Scientist: The target is a bacterial ABM domain-containing protein: MECFIFARFHARRGNESAVARALLEVVAPSREEPGCLSIHAFRSTRDPQLFYIHSRWKDEAAFENHAGLPHTVRFVGRVETLIDHPLEVTRAERIG

The starting binder is a nanobody, numbered sequentially along its chain: QVQLAETGGGLVQPGGARTLSCAASESITSLTRIGWYRQAPGKPRELVAEIARSGRINYGDSLKGRFTISRDNAANTVNLQMNNLAPEDTALYYCNAKQWYGDRYYAYWGQGTQVTVSS

Backbone model:
Amino acid sequence: MECFIFARFHARRGNESAVARALLEVVAPSREEPGCLSIHAFRSTRDPQLFYIHSRWKDEAAFENHAGLPHTVRFVGRVETLIDHPLEVTRAERIG
Amino acid sequence: QVQLAETGGGLVQPGGARTLSCAASESITSLTRIGWYRQAPGKPRELVAEIARSGRINYGDSLKGRFTISRDNAANTVNLQMNNLAPEDTALYYCNAKQWYGDRYYAYWGQGTQVTVSS
Repeated sequence: MECFIFARFHARRGNESAVARALLEVVAPSREEPGCLSIHAFRSTRDPQLFYIHSRWKDEAAFENHAGLPHTVRFVGRVETLIDHPLEVTRAERIG
Repeated sequence: QVQLAETGGGLVQPGGARTLSCAASESITSLTRIGWYRQAPGKPRELVAEIARSGRINYGDSLKGRFTISRDNAANTVNLQMNNLAPEDTALYYCNAKQWYGDRYYAYWGQGTQVTVSS
């Protein structure tokens, strides 16, 4: 079944632009993966430090493959230096 | 919670070989992914090699086929065989594991083991 992933990033003050750039850099190649159905990056309208990625995957295996790819690994390593809370990655099912 | 302990680091001559081992507190065959990262002074941490639960292996781009990762299910360790070592391979090598607990994805790190390549 399709796998839905919500990732949440809280940028350290002053790193907001760097986080935004990192998100854009990972989204483009991720969208080209055969198992990626959609992926988009978001910034909170009220909190400039708060960012999200929502992604849709063919199945859980497609997400696990994505999580191990070089562009994803580089992104995670980069963004972890820029955020002040642990990266949160949550899987969910669609209910609507 | 996954605890990881690295062994096998030390001083190595250029052209030499070394095997790193990572012992895990949980079964390595049940972890979503487990593998090795390294960090040289002043550089970002980078992937060396990683094995998914499925057995799929991903290698970092800079290794040029010199490194091999494997799982030892009986010892519950993941091992990194490093061949033809060069000064550029000098780094702190970390074991890393990833696992789902409930609906949340977690990453776990060992303390690292130093590999130093010098004449």

Every structure and binding outcome discussed here is computed rather than measured.

What happens with Asp103 to Tyr, in the binder's CDR3?

Colleague: Predicted affinity falls. In the parent, the best design so far, Asp103 rests against the target's Arg91, and their backbones share a hydrogen bond. The mutant cannot be placed reliably. A bulky, neutral ring may suit that positive neighbour less than a small acid does.

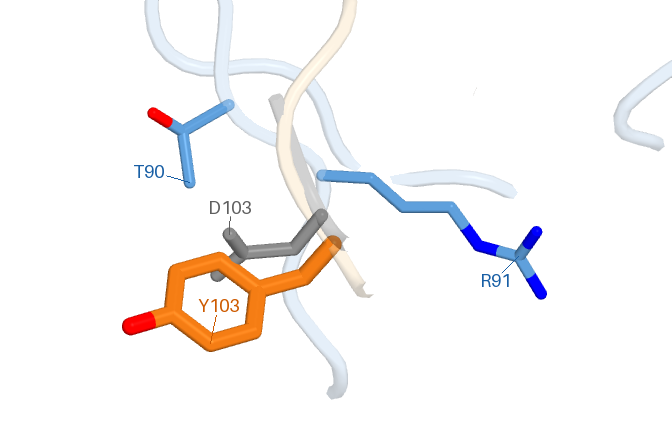
Asp103 to Tyr near Thr90 and Arg91, with the old side chain gray, the new one orange and target residues blue. Dashes in these pictures mark polar contacts in a single prediction; the text counts only contacts that most of the models share.

Scientist: What about Arg56 to Gln in CDR2, together with Tyr105 to Glu in CDR3?

Colleague: Predicted affinity falls steeply. The parent's Arg56 hydrogen-bonds to the target's Asn65, while its Tyr105 hydrogen-bonds to Glu64 and lies against Val89, pairing backbones with it. The mutant's pose is uncertain. Another acid beside the target's Glu64 could be repelled, but either replacement might be responsible.

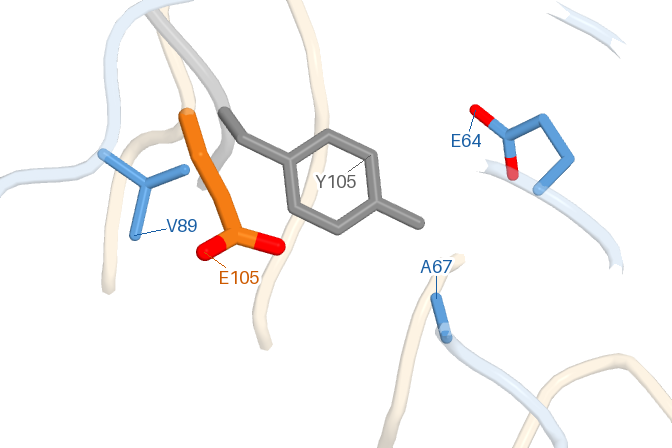
Tyr105 to Glu, with the target's Glu64, Ala67 and Val89.

Scientist: And Ala107 to Met, further along CDR3?

Colleague: Predicted affinity rises, and this mutant becomes the parent. Alanine makes no lasting contact, whereas the longer methionine just grazes the target's Ala67. The binder also shifts: its Arg33 settles against the target's Glu64, its Tyr37 hydrogen-bonds to the backbone of Gly68, and its Pro44 meets Arg74. The benefit may owe more to this reseating than to methionine's own contact.

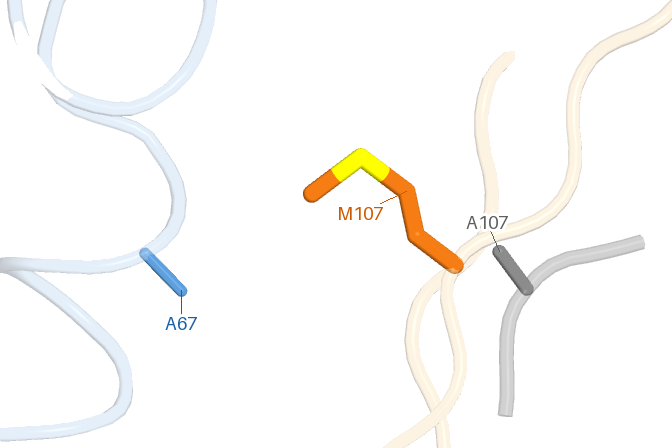
Ala107 to Met, with the target's Ala67.

Scientist: Suppose we combine Thr32 to Ser in CDR1 with Trp100 to Phe in CDR3.

Colleague: There is a large fall in predicted affinity. At binder position 32, serine only brushes the target's Glu64, which threonine leans on. Phenylalanine keeps tryptophan's contacts with the target's Phe63 and Arg91, but lacks the ring NH to hydrogen-bond with Glu64. The pose moves, and the binder's Tyr37, Pro44 and Lys98 lose contacts too. The two replacements' effects cannot be separated.

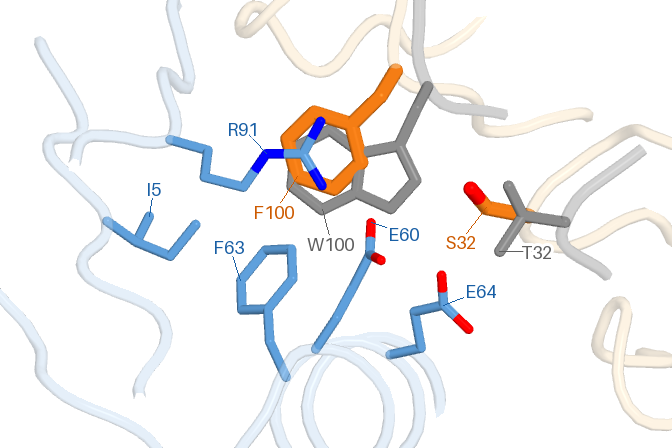
Trp100 to Phe and Thr32 to Ser, with the target's Ile5, Glu60, Phe63, Glu64 and Arg91.

Scientist: How does Gly102 to Phe in CDR3 fare?

Colleague: Predicted affinity falls. Either residue hydrogen-bonds through its backbone to the target's Arg91, so the contacts don't explain the loss. The ring finds no partner, and the loop may need glycine's flexibility.

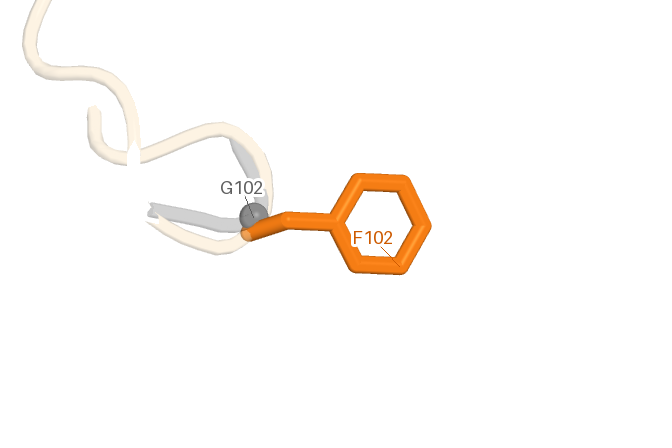
Gly102 to Phe, with no target residue close enough to be drawn.

Scientist: What does Trp100 to Tyr do?

Colleague: It makes predicted affinity fall sharply, leaving no dependable pose. The parent's tryptophan lies against the target's Phe63 and Arg91 while donating a hydrogen bond to Glu64. Tyrosine is also an aromatic donor, but its smaller ring and differently placed polar group probably cannot serve both purposes.

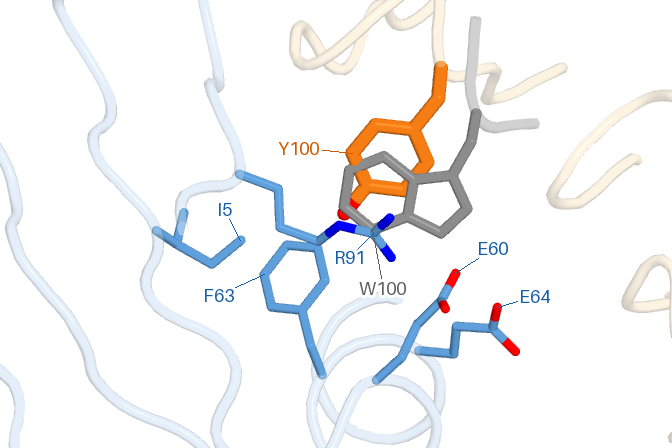
Trp100 to Tyr, with the target's Ile5, Glu60, Phe63, Glu64 and Arg91.

Scientist: Take Arg104 to Ile with Tyr105 to Leu, both in CDR3.

Colleague: Predicted affinity falls a long way. The parent's Arg104 lies along the target's Glu88, and its Tyr105 spans helix and strand, touching Phe63, Glu64, Ala67 and Val89. The mutant has no trustworthy placement. Losing a positive charge near an acid could matter, as could losing the broad ring.

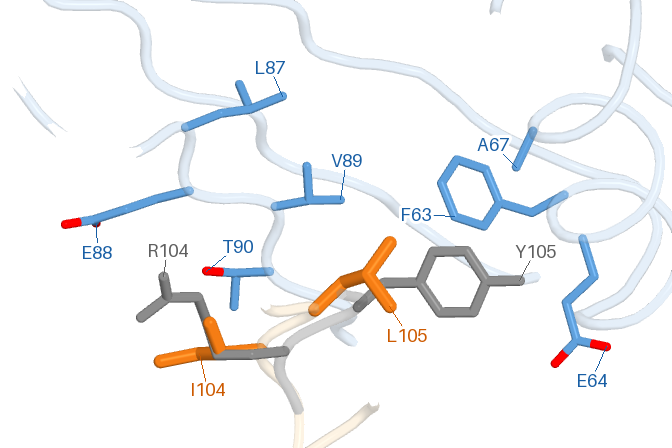
Tyr105 to Leu and Arg104 to Ile, with target residues including Phe63, Glu64, Ala67, Glu88 and Val89.

Scientist: And Lys98 to Arg with Gln99 to Leu, at the start of CDR3?

Colleague: Predicted affinity rises, so both replacements pass into the parent. Lysine rests on the target's Ala67, whereas arginine, with its broad array of hydrogen-bond donors, reaches the backbone of Glu64. Neither residue at binder position 99 holds a contact. The binder's Met107 now sits properly against Ala67, although its Tyr37 and Pro44 leave the target's Val73 and Arg74. Arginine looks the likelier contributor, but this pair doesn't isolate it.

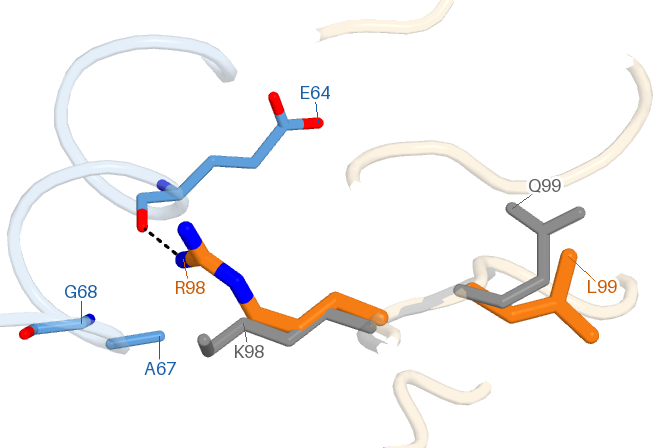
Lys98 to Arg and Gln99 to Leu, with the target's Glu64, Ala67 and Gly68.

Scientist: What comes of Arg33 to Ser in CDR1?

Colleague: Predicted affinity falls heavily. The parent's Arg33 lies against the target's Glu64 and forms a salt bridge with it. The mutant's position is unresolved, but a short, neutral serine would offer neither that reach nor that charge.

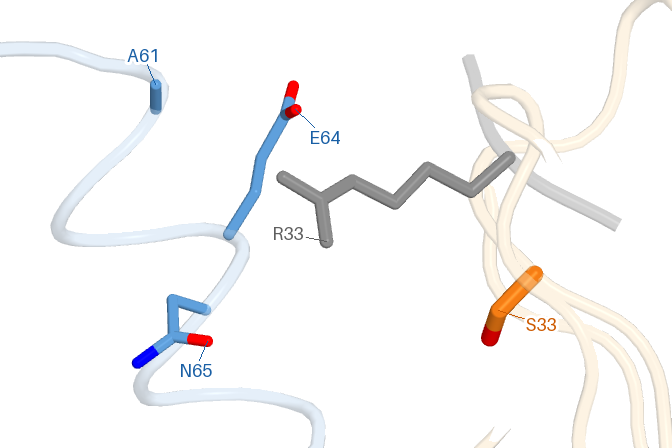
Arg33 to Ser, with the target's Ala61, Glu64 and Asn65.

Scientist: And Arg33 to Phe?

Colleague: Again predicted affinity falls sharply. The ring hardly meets the target's Glu64, and the salt bridge is gone. The binder's Tyr37 and Trp100 gain contact with the target's Val73 and Ile5, while its Met107 loses Ala67. Bulk apparently cannot stand in for charge here.

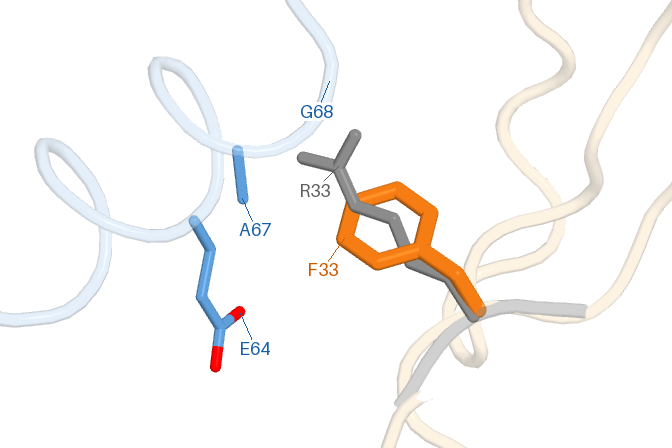
Arg33 to Phe, with the old binder laid onto the new pose and the target's Glu64, Ala67 and Gly68 drawn.

Scientist: What about Arg33 to Lys?

Colleague: Predicted affinity is essentially unchanged, and the parent keeps arginine. Lysine only skims the target's Glu64, without the salt bridge, yet fares much better than serine or phenylalanine. That suggests a positive charge near this acid matters more than a particular bond.

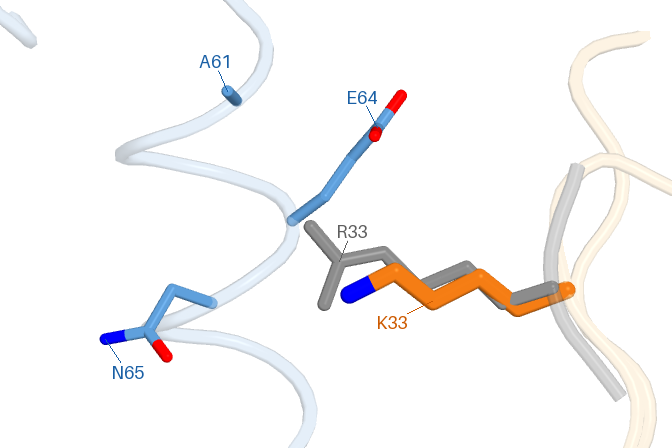
Arg33 to Lys, with the target's Ala61, Glu64 and Asn65.

Scientist: How about Arg98 to Asn with Tyr105 to Phe?

Colleague: The fall in predicted affinity is large. The shorter asparagine loses arginine's hydrogen bond to the backbone of the target's Glu64. Phenylalanine preserves the contacts with the target's Phe63, Ala67 and Val89, including the backbone pairing, but no longer touches Glu64. Both replacements withdraw from the same glutamate, so neither can be blamed alone.

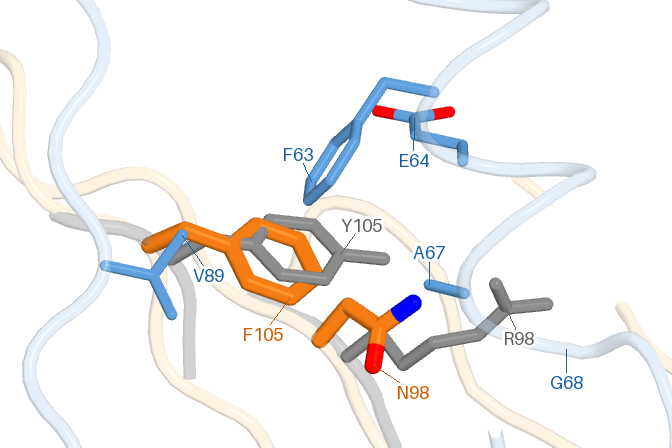
Tyr105 to Phe and Arg98 to Asn, with the target's Phe63, Glu64, Ala67, Gly68 and Val89.

Scientist: And Asp103 to Glu with Tyr105 to Ala?

Colleague: Predicted affinity falls steeply, and no clear binding arrangement emerges. Glutamate keeps the charge near the target's Arg91 but lengthens the side chain, while alanine removes the ring that covers the target's Phe63, Ala67 and Val89. That lost surface is a plausible cause, though glutamate may contribute.

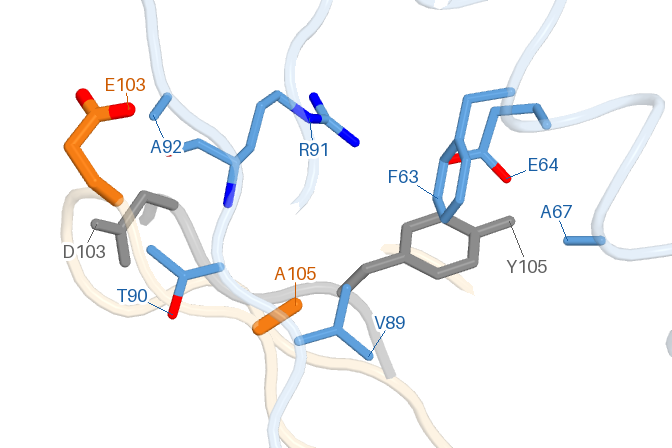
Tyr105 to Ala and Asp103 to Glu, with target residues including Phe63, Glu64, Ala67, Val89 and Arg91.

Scientist: What does Trp100 to Lys give?

Colleague: A large fall in predicted affinity, with no credible pose. Lysine could in principle pair with the target's Glu64, but it lacks tryptophan's flat face for Phe63 and would bring positive charge near Arg91. Taken with the tyrosine result, this suggests the site needs the indole's shape.

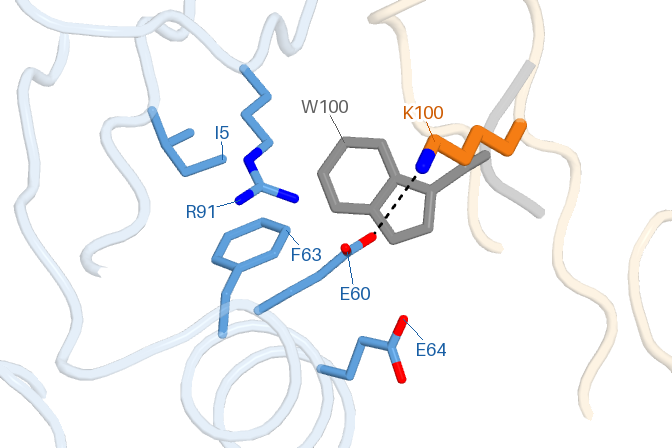
Trp100 to Lys, with the target's Ile5, Glu60, Phe63, Glu64 and Arg91.

Scientist: Suppose we make Arg98 to Lys, leaving the binder's Leu99 in place.

Colleague: Predicted affinity falls sharply. Lysine returns to the target's Ala67, giving up the hydrogen bond to Glu64's backbone, and the binder's Arg33 loses both its packing and its salt bridge with Glu64. This isolates arginine's value in the parent. Charge alone seems insufficient at position 98, where the guanidinium group may also help seat neighbouring residues.

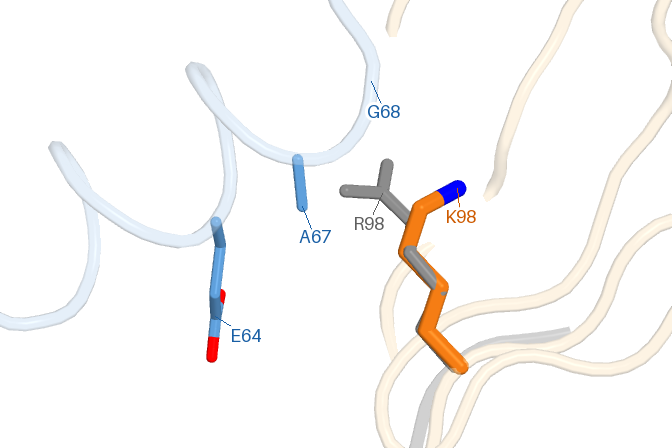
Arg98 to Lys, with the target's Glu64, Ala67 and Gly68.

Scientist: What about Asp103 to Gly?

Colleague: Predicted affinity falls. The backbone hydrogen bond to the target's Arg91 survives, but the packing against that residue disappears, and the binder's Arg33 fits less closely against the target's Glu64. Since tyrosine also does worse here, aspartate's compact, negative side chain probably helps.

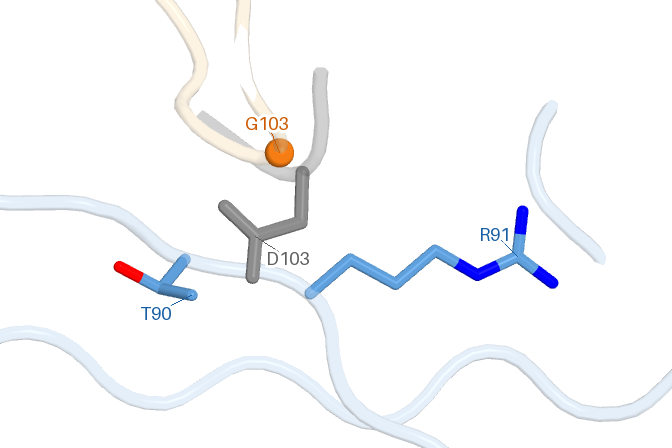
Asp103 to Gly, with the target's Thr90 and Arg91.

Scientist: And Arg98 to Tyr?

Colleague: Predicted affinity falls a long way, and the mutant cannot be positioned with confidence. A rigid, neutral ring is presumably unable to reproduce arginine's approach to the backbone of the target's Glu64.

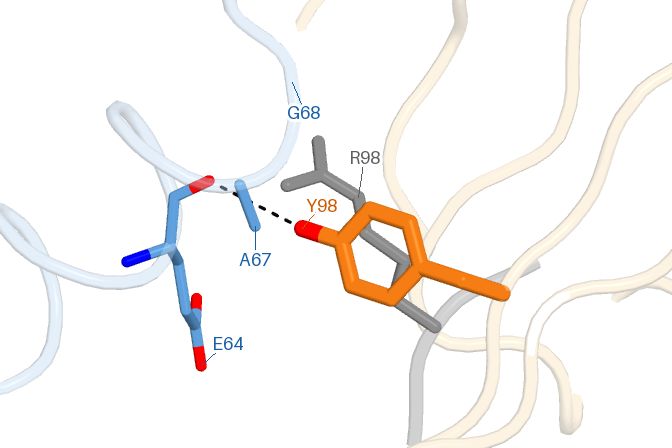
Arg98 to Tyr, with the target's Glu64, Ala67 and Gly68.

Scientist: What happens with Leu31 to Phe in CDR1?

Colleague: Predicted affinity rises, making this the new parent. Neither residue keeps a contact with the target, so the effect seems indirect, perhaps through the loop's shape. The binder's Thr32 now hydrogen-bonds to the target's Glu64, and its Arg98 forms a salt bridge there. Its Arg33 trades its own Glu64 salt bridge for a hydrogen bond to Asn65, and its Trp100 gives up its hydrogen bond to Glu64.

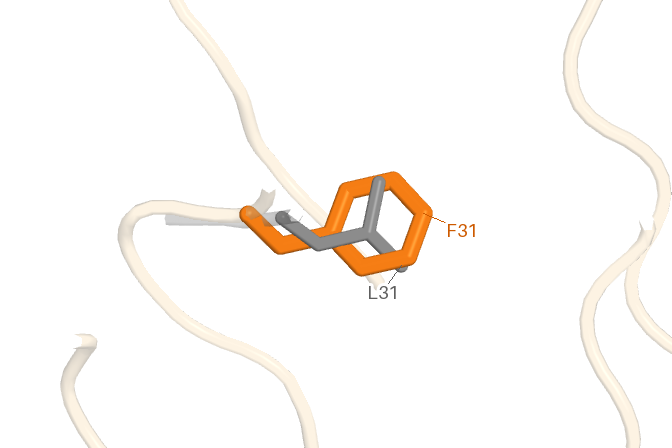
Leu31 to Phe, with no target residue close enough to be drawn.

Scientist: And Ile28 to Val, also in CDR1?

Colleague: Predicted affinity holds about level, and the parent stays as it is. Neither side chain engages the target steadily, so trimming one carbon appears to matter little.

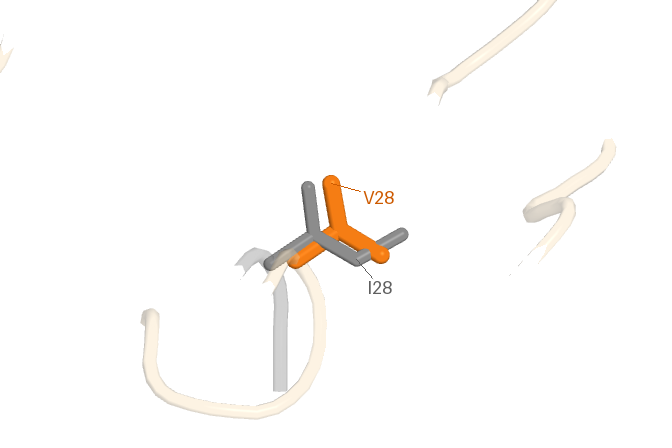
Ile28 to Val, with no target residue close enough to be drawn.

Scientist: Which design comes out best overall?

Colleague: The one carrying Leu31 to Phe, Lys98 to Arg, Gln99 to Leu and Ala107 to Met. Its predicted affinity is far above that of the starting nanobody, and its interface is modelled with confidence.

Its sequence is: QVQLAETGGGLVQPGGARTLSCAASESITSFTRIGWYRQAPGKPRELVAEIARSGRINYGDSLKGRFTISRDNAANTVNLQMNNLAPEDTALYYCNARLWYGDRYYMYWGQGTQVTVSS

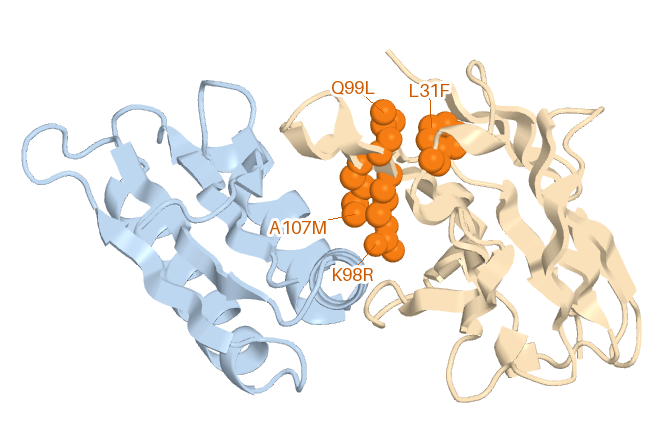
The final complex, with the target pale blue, the binder pale orange and side chains that differ from the start as orange spheres.

Scientist: So what does this target want from a binder?

Colleague: The predictions favor polar and positive groups gathered around the target's helical Glu64. In the best design, the binder's Thr32, Arg33, Arg98 and Tyr105 all meet it. Position 98 calls specifically for arginine, while position 33 accepts arginine or lysine.

They also favor broad aromatic side chains between the target's helix and strands. The binder's Trp100 covers Ile5, Phe63 and Arg91 and now hydrogen-bonds to Glu60. Its Tyr105 covers Phe63, Ala67 and Val89, although it is only ever replaced alongside another residue.

Along the target's strand, the binder's Asp103 and Tyr105 pair backbones with Arg91 and Val89, and its Arg104 lies against Glu88. Glycine is preferred to phenylalanine at position 102, and aspartate to glycine or tyrosine at 103. The binder's Met107 adds nonpolar contact with the target's Ala67, and its Phe31 seems to help from outside the interface. From the framework, Tyr37 meets the target's Gly68, while Arg45 and Trp109 rest on Val73.

The predictions argue against removing the binder's positive charge at 33, swapping its Arg98 even for lysine, or giving up the large rings of Trp100 and Tyr105.